Side-chain replacements in a nanobody against 7,8-dihydroneopterin aldolase

A lone tryptophan, set in a loop near the C-terminus, marks this site on 7,8-dihydroneopterin aldolase from Candidatus Desantisbacteria. The site also includes a helical face of aliphatic and charged side chains. All structures and binding outcomes described here come from computational prediction and have not been measured.

Target sequence: MTKDKIILKGMSFYGYHGTSEIERRKGQRYYIDIEMIVDLEKAGRSDELSKTLDYKQACVLVKKIQGGKKYRLLEALAEDTAGALLDKFKEIHDITVKVRKPRPPVGGLIEYAEIEINRMQKPDKAWGSKIR

Starting nanobody: AVQLQASGGGFVQPGGSLRLSCAASGFSVWLYDMGWFRQAPGKEREFVSSINGYRGTINYADSVKGRFTISRDNSKNTVYLQMNSLRAEDTATYYCAKGSNYDDGYEPGYWGQGTQVTVSS

Modelled complex:
């Protein structure tokens, strides 16, 4: 099992996520970090782009997800993000998604609120095996 | 709230066609595995077809392969099942189902009400 990683840190988006009226109407800046456990040996040995995960495509997908609806919970945004990346890139063994809100509405008590989730790659099984 | 509204069922003669629709709300259909299952009276619910979330990989049960086509329209947040060359054994209640990131070996997270398809002479 590899420990190699691709890290996309500090992806910045202006979004309208949150449960409060001010958040959903005025919006705010959010940051998304992605850490993907991917075997990089073949790419490193060959110097061939086709042997690695195209992180530009990963960024495009993250942008599409966060811009596609107004999430109430950052956990839900993180969940959709993790699931979609794992689905698109089967070479990811394990993914960590962090979503942070730099000025949470708690009267300045903290610098940011951040949620972090980790999800493992799912087997590529036929859909008919989901009902037992 | 997640809702799946299946429609388009009806009565049709053998060899005929129907198109089922599954209008979804509360989530984006392109982010999740979506599928169709069916249940005939006295039988267990069986898999018909699925379309994978982002990758869009499509699967069919052997009994419907070549006759049924699953598709989706992301702008309408709707999944379709085009059923051609219908046979009496296709008679069943057809259910739209949504997958989950949590449950690989479990039932799908959500089920629609179902729509009746009856194929009879």
């Amino acid at each position: 099992m590899t420990k190699d990683k691709i890290i996309l840190k500090g992806m910045s988006f202006y979004g309208y996520h949150g449960t409060s009226e001010i958040e959903r109407r005025k919006g705010q800046r959010y940051y998304i970090d992605i850490e993907m456990i991917v075997d990089l040996e073949k790419a490193g040995r060959s110097d061939e782009l086709s042997k690695t995960l195209d992180y530009k495509q990963a960024c495009v997908l993250v942008k599409k997800i966060q811009g596609g609806k107004k999430y109430r919970l950052l956990e839900a945004l993180a969940e959709d993000t993790a699931g979609a990346l794992l689905d698109k890139f089967k070479e990811i063994h394990d993914i960590t998604v962090k979503v942070r809100k730099p000025r949470p509405p708690v009267g300045g008590l903290i610098e940011y609120a951040e949620i972090e989730i980790n999800r493992m790659q799912k087997p590529d099984k036929a859909w008919g095996s989901k009902i037992r | 709230a997640v809702q799946l509204q299946a429609s388009g069922g009806g009565f049709v003669q053998p060899g005929g066609s129907l198109r089922l629709s599954c209008a979804a709300s509360g989530f984006s259909v392109w982010l999740y595995d979506m599928g169709w299952f069916r249940q005939a009276p006295g039988k267990e619910r069986e898999f018909v077809s699925s379309i994978n979330g982002y990758r869009g990989t499509i699967n069919y049960a052997d009994s419907v392969k070549g006759r049924f086509t699953i598709s989706r329209d992301n702008s309408k947040n709707t999944v379709y099942l085009q059923m051609n060359s219908l046979r009496a054994e296709d008679t069943a209640t057809y259910y739209c189902a949504k997958g989950s990131n949590y449950d690989d070996g479990y039932e799908p997270g959500y089920w629609g009400q179902g729509t009746q398809v009856t194929v009879s002479s």

Numbering is sequential along each chain, with no antibody scheme applied. Each variant makes one replacement in the best design so far and is compared with it. A replacement is carried forward only where stated.

Variant 1. D33W replaces Asp33 in the binder's CDR1, which rests against target Trp127 and lies near the like charge of target Asp87. The variant is predicted to bind more weakly. It cannot be placed reliably on the target, so its contacts are unknown, but an indole may be too bulky beside Trp127.

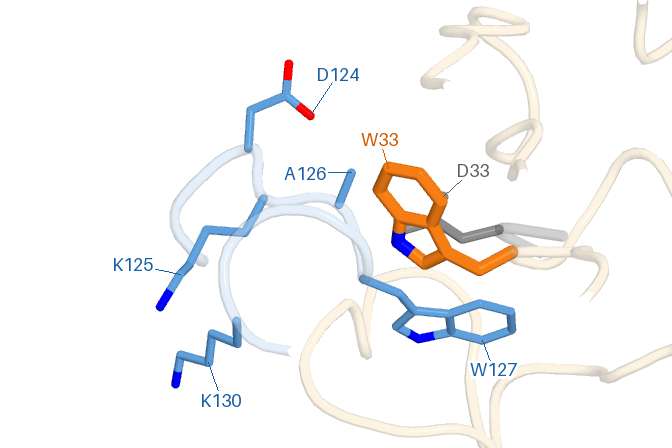
Close-up of D33W, with the old side chain in gray, the new one in orange and target residues, including Lys125, Ala126 and Trp127, in blue. These views use one predicted model apiece and draw its polar contacts as dashes; some don't hold up in repeat predictions, and the text doesn't count them.

Variant 2. L31M alters a CDR1 leucine that lies against target Ile65 and Asp80. Predicted binding is essentially unchanged. Methionine keeps only the Asp80 contact, while binder Tyr54 now reaches Ile65. Gains and losses around the interface may roughly cancel.

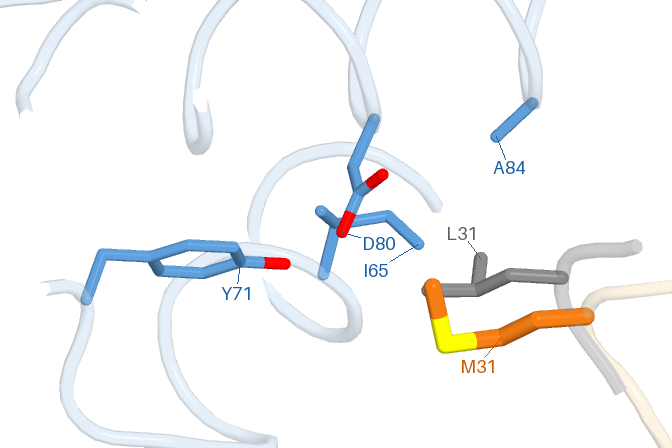
L31M is shown with target Ile65, Tyr71, Asp80 and Ala84.

Variant 3. N101D replaces Asn101 in CDR3, which hydrogen bonds to the backbone and side chain of target Glu79. This variant is predicted to bind far more weakly, and no dependable bound arrangement emerges. Aspartate's side chain cannot donate hydrogen bonds, and its negative charge probably repels Glu79.

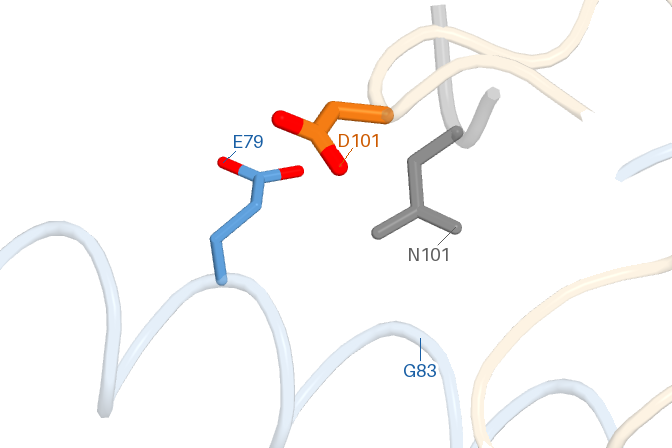
The N101D variant is laid onto the earlier design's pose, beside target Glu79 and Gly83.

Variant 4. N101R replaces the same asparagine, with its hydrogen bonds to target Glu79. The nanobody is predicted to bind more tightly, and the replacement is carried forward. Arg101 leaves Glu79, lies against target Gly83 and hydrogen bonds through its backbone to target Lys122. The backbone of binder Ser100 also gains a bond to target Lys125, suggesting that arginine helps seat CDR3 against the target's C-terminal loop.

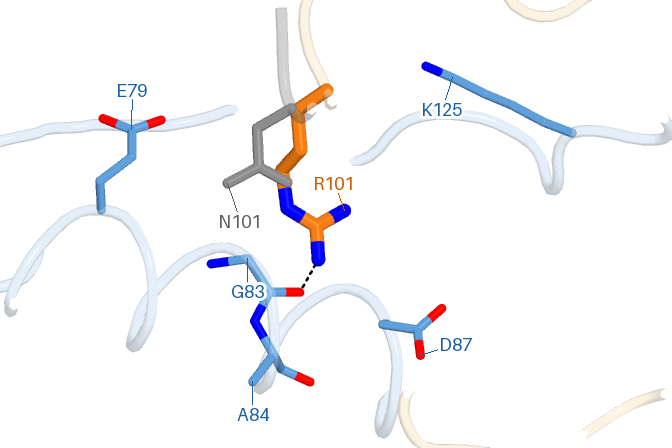
N101R is shown with target Glu79, Gly83, Ala84, Asp87 and Lys125.

Variant 5. S28Q lengthens a CDR1 serine that has no persistent contact with the target. The resulting design is predicted to bind far more tightly and becomes the best design so far. Gln28 lies against target Gly68 and Lys69 and hydrogen bonds to Tyr71 and the backbone of Ile65. Its amide apparently reaches polar partners around the end of a helix that are too distant for serine.

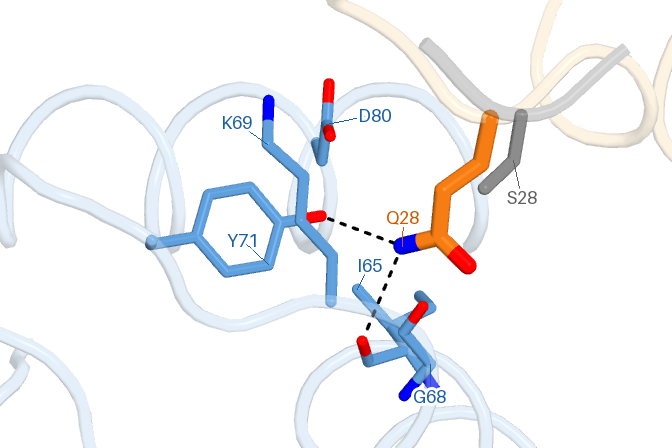
S28Q appears among target Ile65, Gly68, Lys69 and Tyr71.

Variant 6. D33Q removes the charge of binder Asp33, which now touches target Lys125 and Trp127. With glutamine, the nanobody is predicted to bind more weakly. Gln33 stays against Trp127 and bonds to its backbone, but leaves Lys125. Binder Arg55 loses its bonds to target Asp87, and binder Ser100 its bond to Lys125. As with D33W, a larger, neutral residue may fit less well than a short acid beside this lysine.

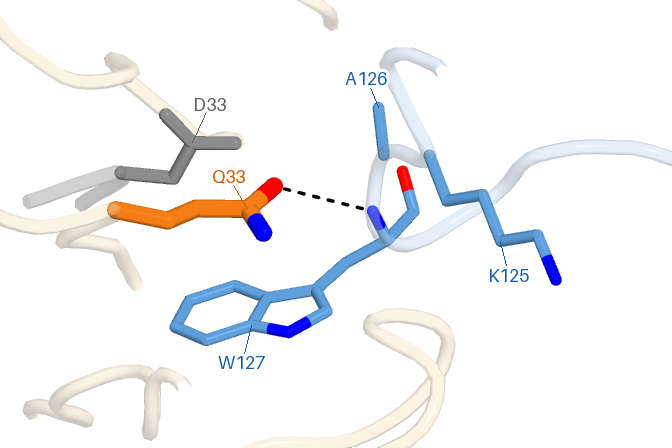
D33Q is shown beside target Lys125, Ala126 and Trp127.

Variant 7. Y54V replaces a CDR2 tyrosine that touches target Leu61 and Lys88, hydrogen bonds to Lys88 and bonds through its backbone to Asp87. The variant is predicted to bind more tightly, so Val54 is retained alongside Gln28 and Arg101. Valine gives up the Lys88 hydrogen bond, keeps the other contacts and adds packing against target Ala84 and Asp87. A compact, branched side chain probably nests more closely against these helices.

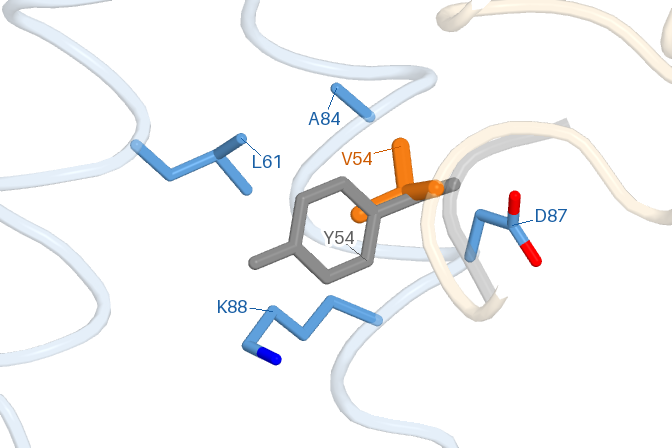
Y54V is shown with target Leu61, Ala84, Asp87 and Lys88.

Variant 8. Q28W exchanges the CDR1 glutamine that touches target Gly68 and Lys69 and bonds to Tyr71 and the Ile65 backbone. The tryptophan version is predicted to bind more weakly. Trp28 preserves the packing but makes none of the hydrogen bonds, and the backbone of binder Gly26 loses its bond to Lys69. Glutamine's advantage therefore seems to involve its amide as well as its reach.

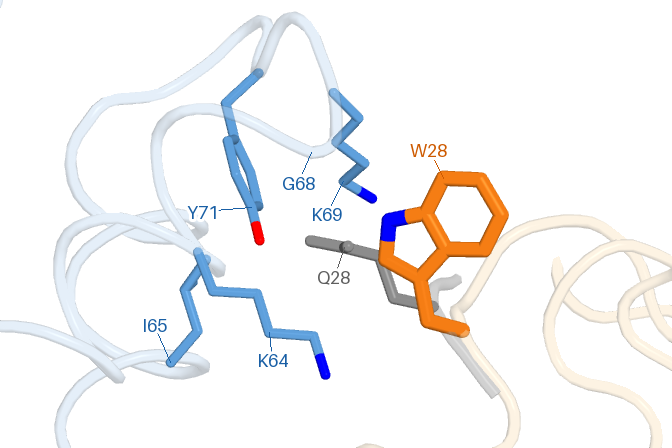
Target Lys64, Ile65, Gly68, Lys69 and Tyr71 are drawn around Q28W.

Variant 9. Y106G removes the side chain of a CDR3 tyrosine that rests on target Ala126. Without it, the nanobody is predicted to bind far more weakly. Gly106 only grazes target Ala126, Trp127 and Gly128, and binder Asn52 loses its hydrogen bond to target Asp87. Lost packing and a more flexible CDR3 could both contribute.

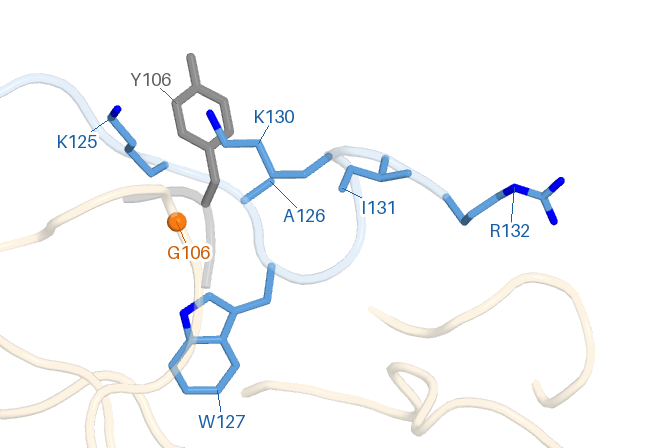
Y106G is shown with target residues including Lys125, Ala126, Trp127 and Ile131.

Variant 10. G99V adds a side chain to Gly99 in CDR3, which makes only glancing contact with target Trp127. This design is predicted to bind far more weakly. Val99 does pack against Trp127, but binder Asp33 parts from target Lys125, and target Asp87 loses its bond with binder Asn52 and its packing with Val54. The added bulk may push the partners out of register.

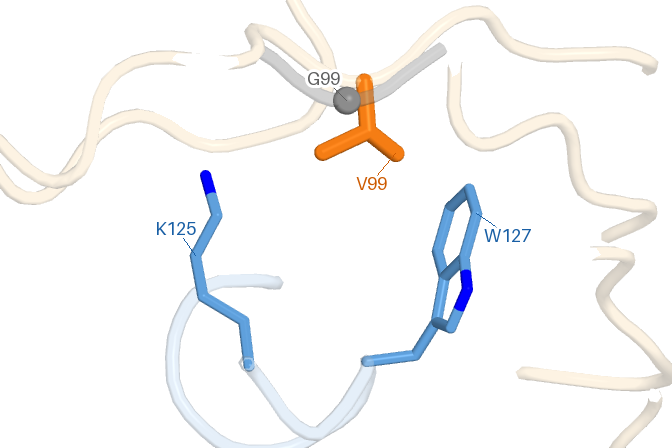
G99V appears beside target Lys125 and Trp127.

Variant 11. N52K replaces the CDR2 asparagine that hydrogen bonds to target Asp87. The lysine variant is predicted to bind more weakly. Despite its complementary charge, Lys52 forms no salt bridge with Asp87 and bonds instead to the backbone of target Lys125. It is probably too long for the spacing that suits asparagine.

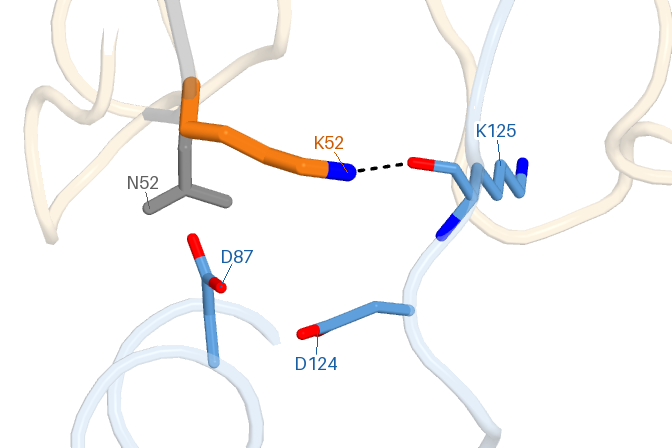
N52K is shown with target Asp87, Asp124 and Lys125.

Variant 12. L31F puts an aromatic ring in place of binder Leu31, which contacts target Ile65 and Asp80. The nanobody is then predicted to bind far more weakly. Phe31 keeps these contacts and adds target Ala84, but binder Gln28 shifts its hydrogen bond from the backbone of Ile65 to that of Gly68 and loses its packing there. The rigid ring may displace CDR1 in a way that flexible methionine does not.

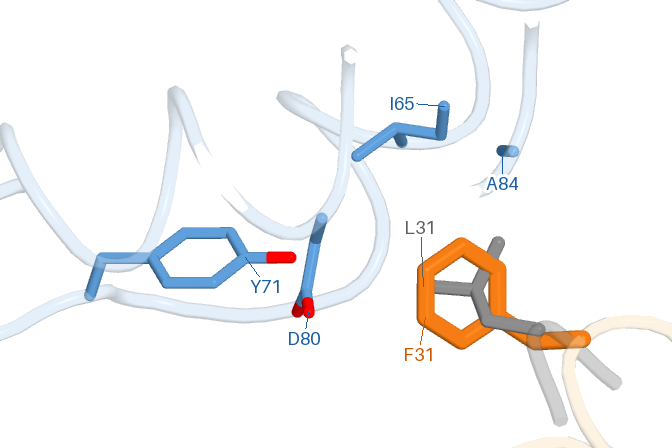
Target Ile65, Tyr71, Asp80 and Ala84 are drawn around L31F.

Variant 13. Y102I replaces a CDR3 tyrosine that lies against target Glu79 and hydrogen bonds to Glu79 and Arg119. Isoleucine gives a design that is predicted to bind more weakly. Ile102 merely brushes target Lys122. Shorter and without a hydroxyl, it presumably cannot bridge the charged side chains as tyrosine does.

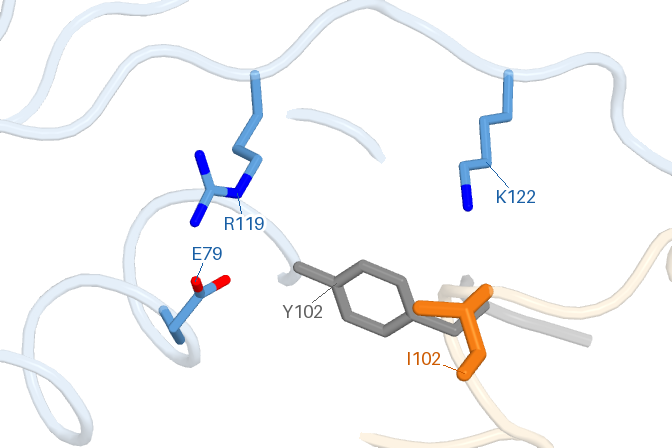
Y102I is shown with target Glu79, Arg119 and Lys122.

Variant 14. W30Y changes the CDR1 tryptophan that covers target Leu61, Lys64 and Ile65. The variant is predicted to bind about as tightly as the best design so far, which keeps Trp30. Tyr30 contacts only Lys64, and the contacts do not explain why this smaller footprint is tolerated.

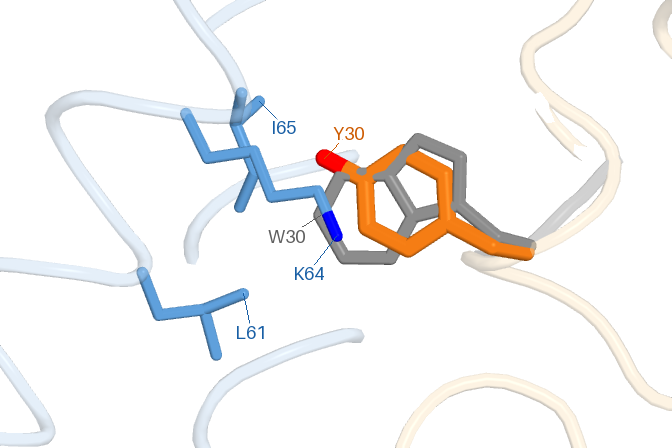
W30Y appears beside target Leu61, Lys64 and Ile65.

Variant 15. R101H replaces binder Arg101, which now lies against target Arg119 and Lys122 despite their like charges. It also bonds to the backbone of target Met120 and, through its own backbone, to Lys122. The histidine variant is predicted to bind more weakly. His101 instead touches target Asp80 and Gly83 and hydrogen bonds to Asp80, while binder Ser100 and Gly105 lose their backbone bonds to target Lys125 and Ala126. This again suggests that arginine helps hold CDR3 along the C-terminal loop.

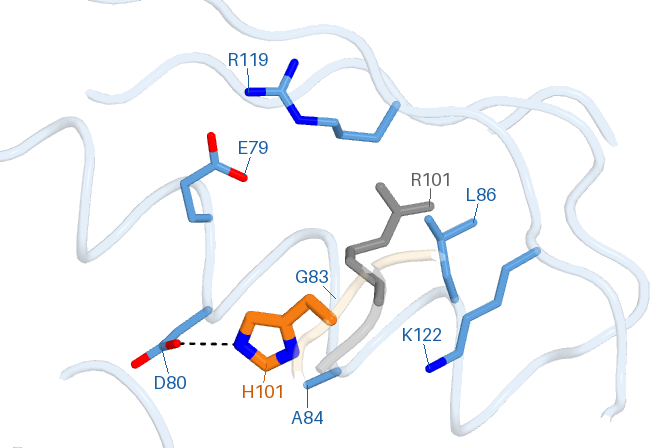
R101H is shown with target residues including Asp80, Gly83, Arg119 and Lys122.

Variant 16. P108D replaces a CDR3 proline that sits against target Trp127. With aspartate there, the nanobody is predicted to bind far more weakly. Asp108 makes no lasting contact with the target, binder Phe47 leaves target Gly128, and binder Asn52 loses its bond to target Asp87. Proline likely provides both a nonpolar surface for the indole and a restraint on the shape of CDR3.

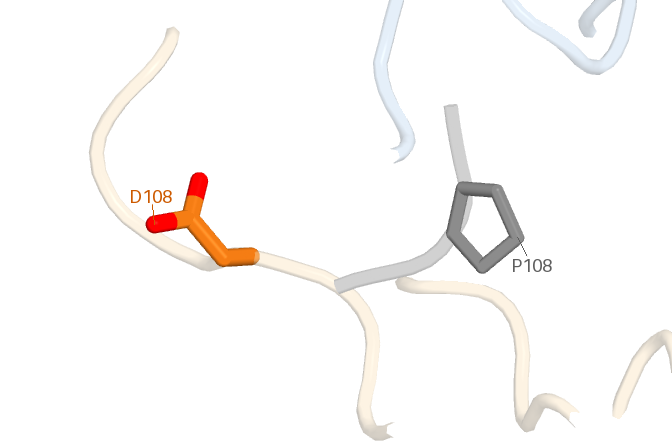
P108D is shown with the old binder laid onto the new pose and no target residue near enough to draw.

Variant 17. R55L replaces a CDR2 arginine that forms salt bridges with target Asp87 and Asp124, bonds to the Asp87 backbone, touches Lys88 and lies near the like charge of Lys90. The variant is predicted to bind far more weakly. Leu55 scarcely reaches Asp87 and Lys88, and binder Asn52 also loses its bond to Asp87. Pairing with the aspartates appears to outweigh any repulsion from Lys90.

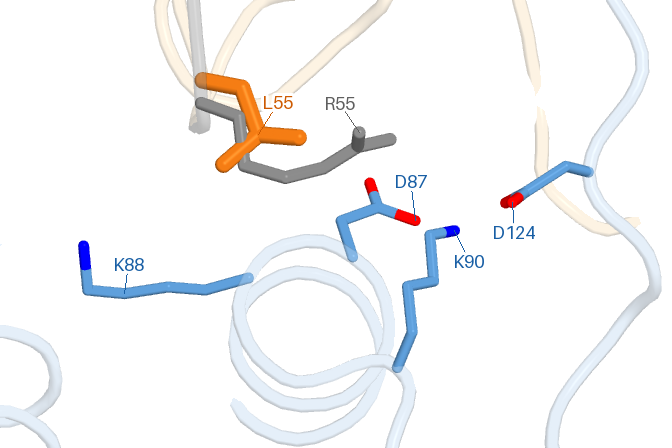
R55L is shown with target Asp87, Lys88, Lys90 and Asp124.

The best design overall is variant 7, which combines S28Q, Y54V and N101R. It is predicted to bind far more tightly than the starting nanobody, and its interface is modelled with confidence.

Final nanobody: AVQLQASGGGFVQPGGSLRLSCAASGFQVWLYDMGWFRQAPGKEREFVSSINGVRGTINYADSVKGRFTISRDNSKNTVYLQMNSLRAEDTATYYCAKGSRYDDGYEPGYWGQGTQVTVSS

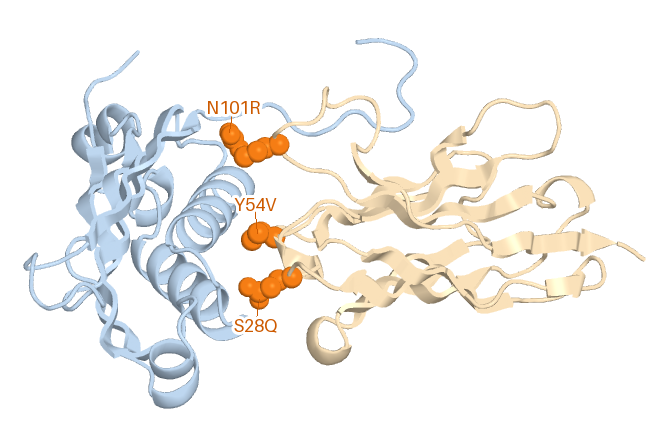
The whole final complex is shown with the target in pale blue, the binder in pale orange and the side chains that differ from the start as orange spheres.

Taken together, the predictions favor a binder that engages the target's helical face and C-terminal loop at once. On the helical side, they favor glutamine at binder position 28, long enough to hydrogen bond to target Tyr71 and the Ile65 backbone, and a compact valine at 54. Position 31 accepts leucine or methionine, and position 30 tryptophan or tyrosine. Target Asp87 is best served by a short amide at binder position 52 and an arginine at 55 that also reaches target Asp124.

Around target Trp127, which also rests on the binder's framework residues Phe37 and Phe47, the predictions favor aspartate at binder position 33, glycine at 99 and proline at 108. Elsewhere in CDR3, they favor arginine at 101 along target Arg119 to Lys122, tyrosine at 102 bridging target Glu79 and Arg119, and tyrosine at 106 on target Ala126.

The predictions disfavor aromatic bulk at binder positions 31 and 33, valine at 99, negative charge at 101 or 108, and aliphatic replacements at 55 or 102. A new local contact is not enough in itself: several variants gain one while disturbing hydrogen bonds elsewhere, and are predicted to bind more weakly.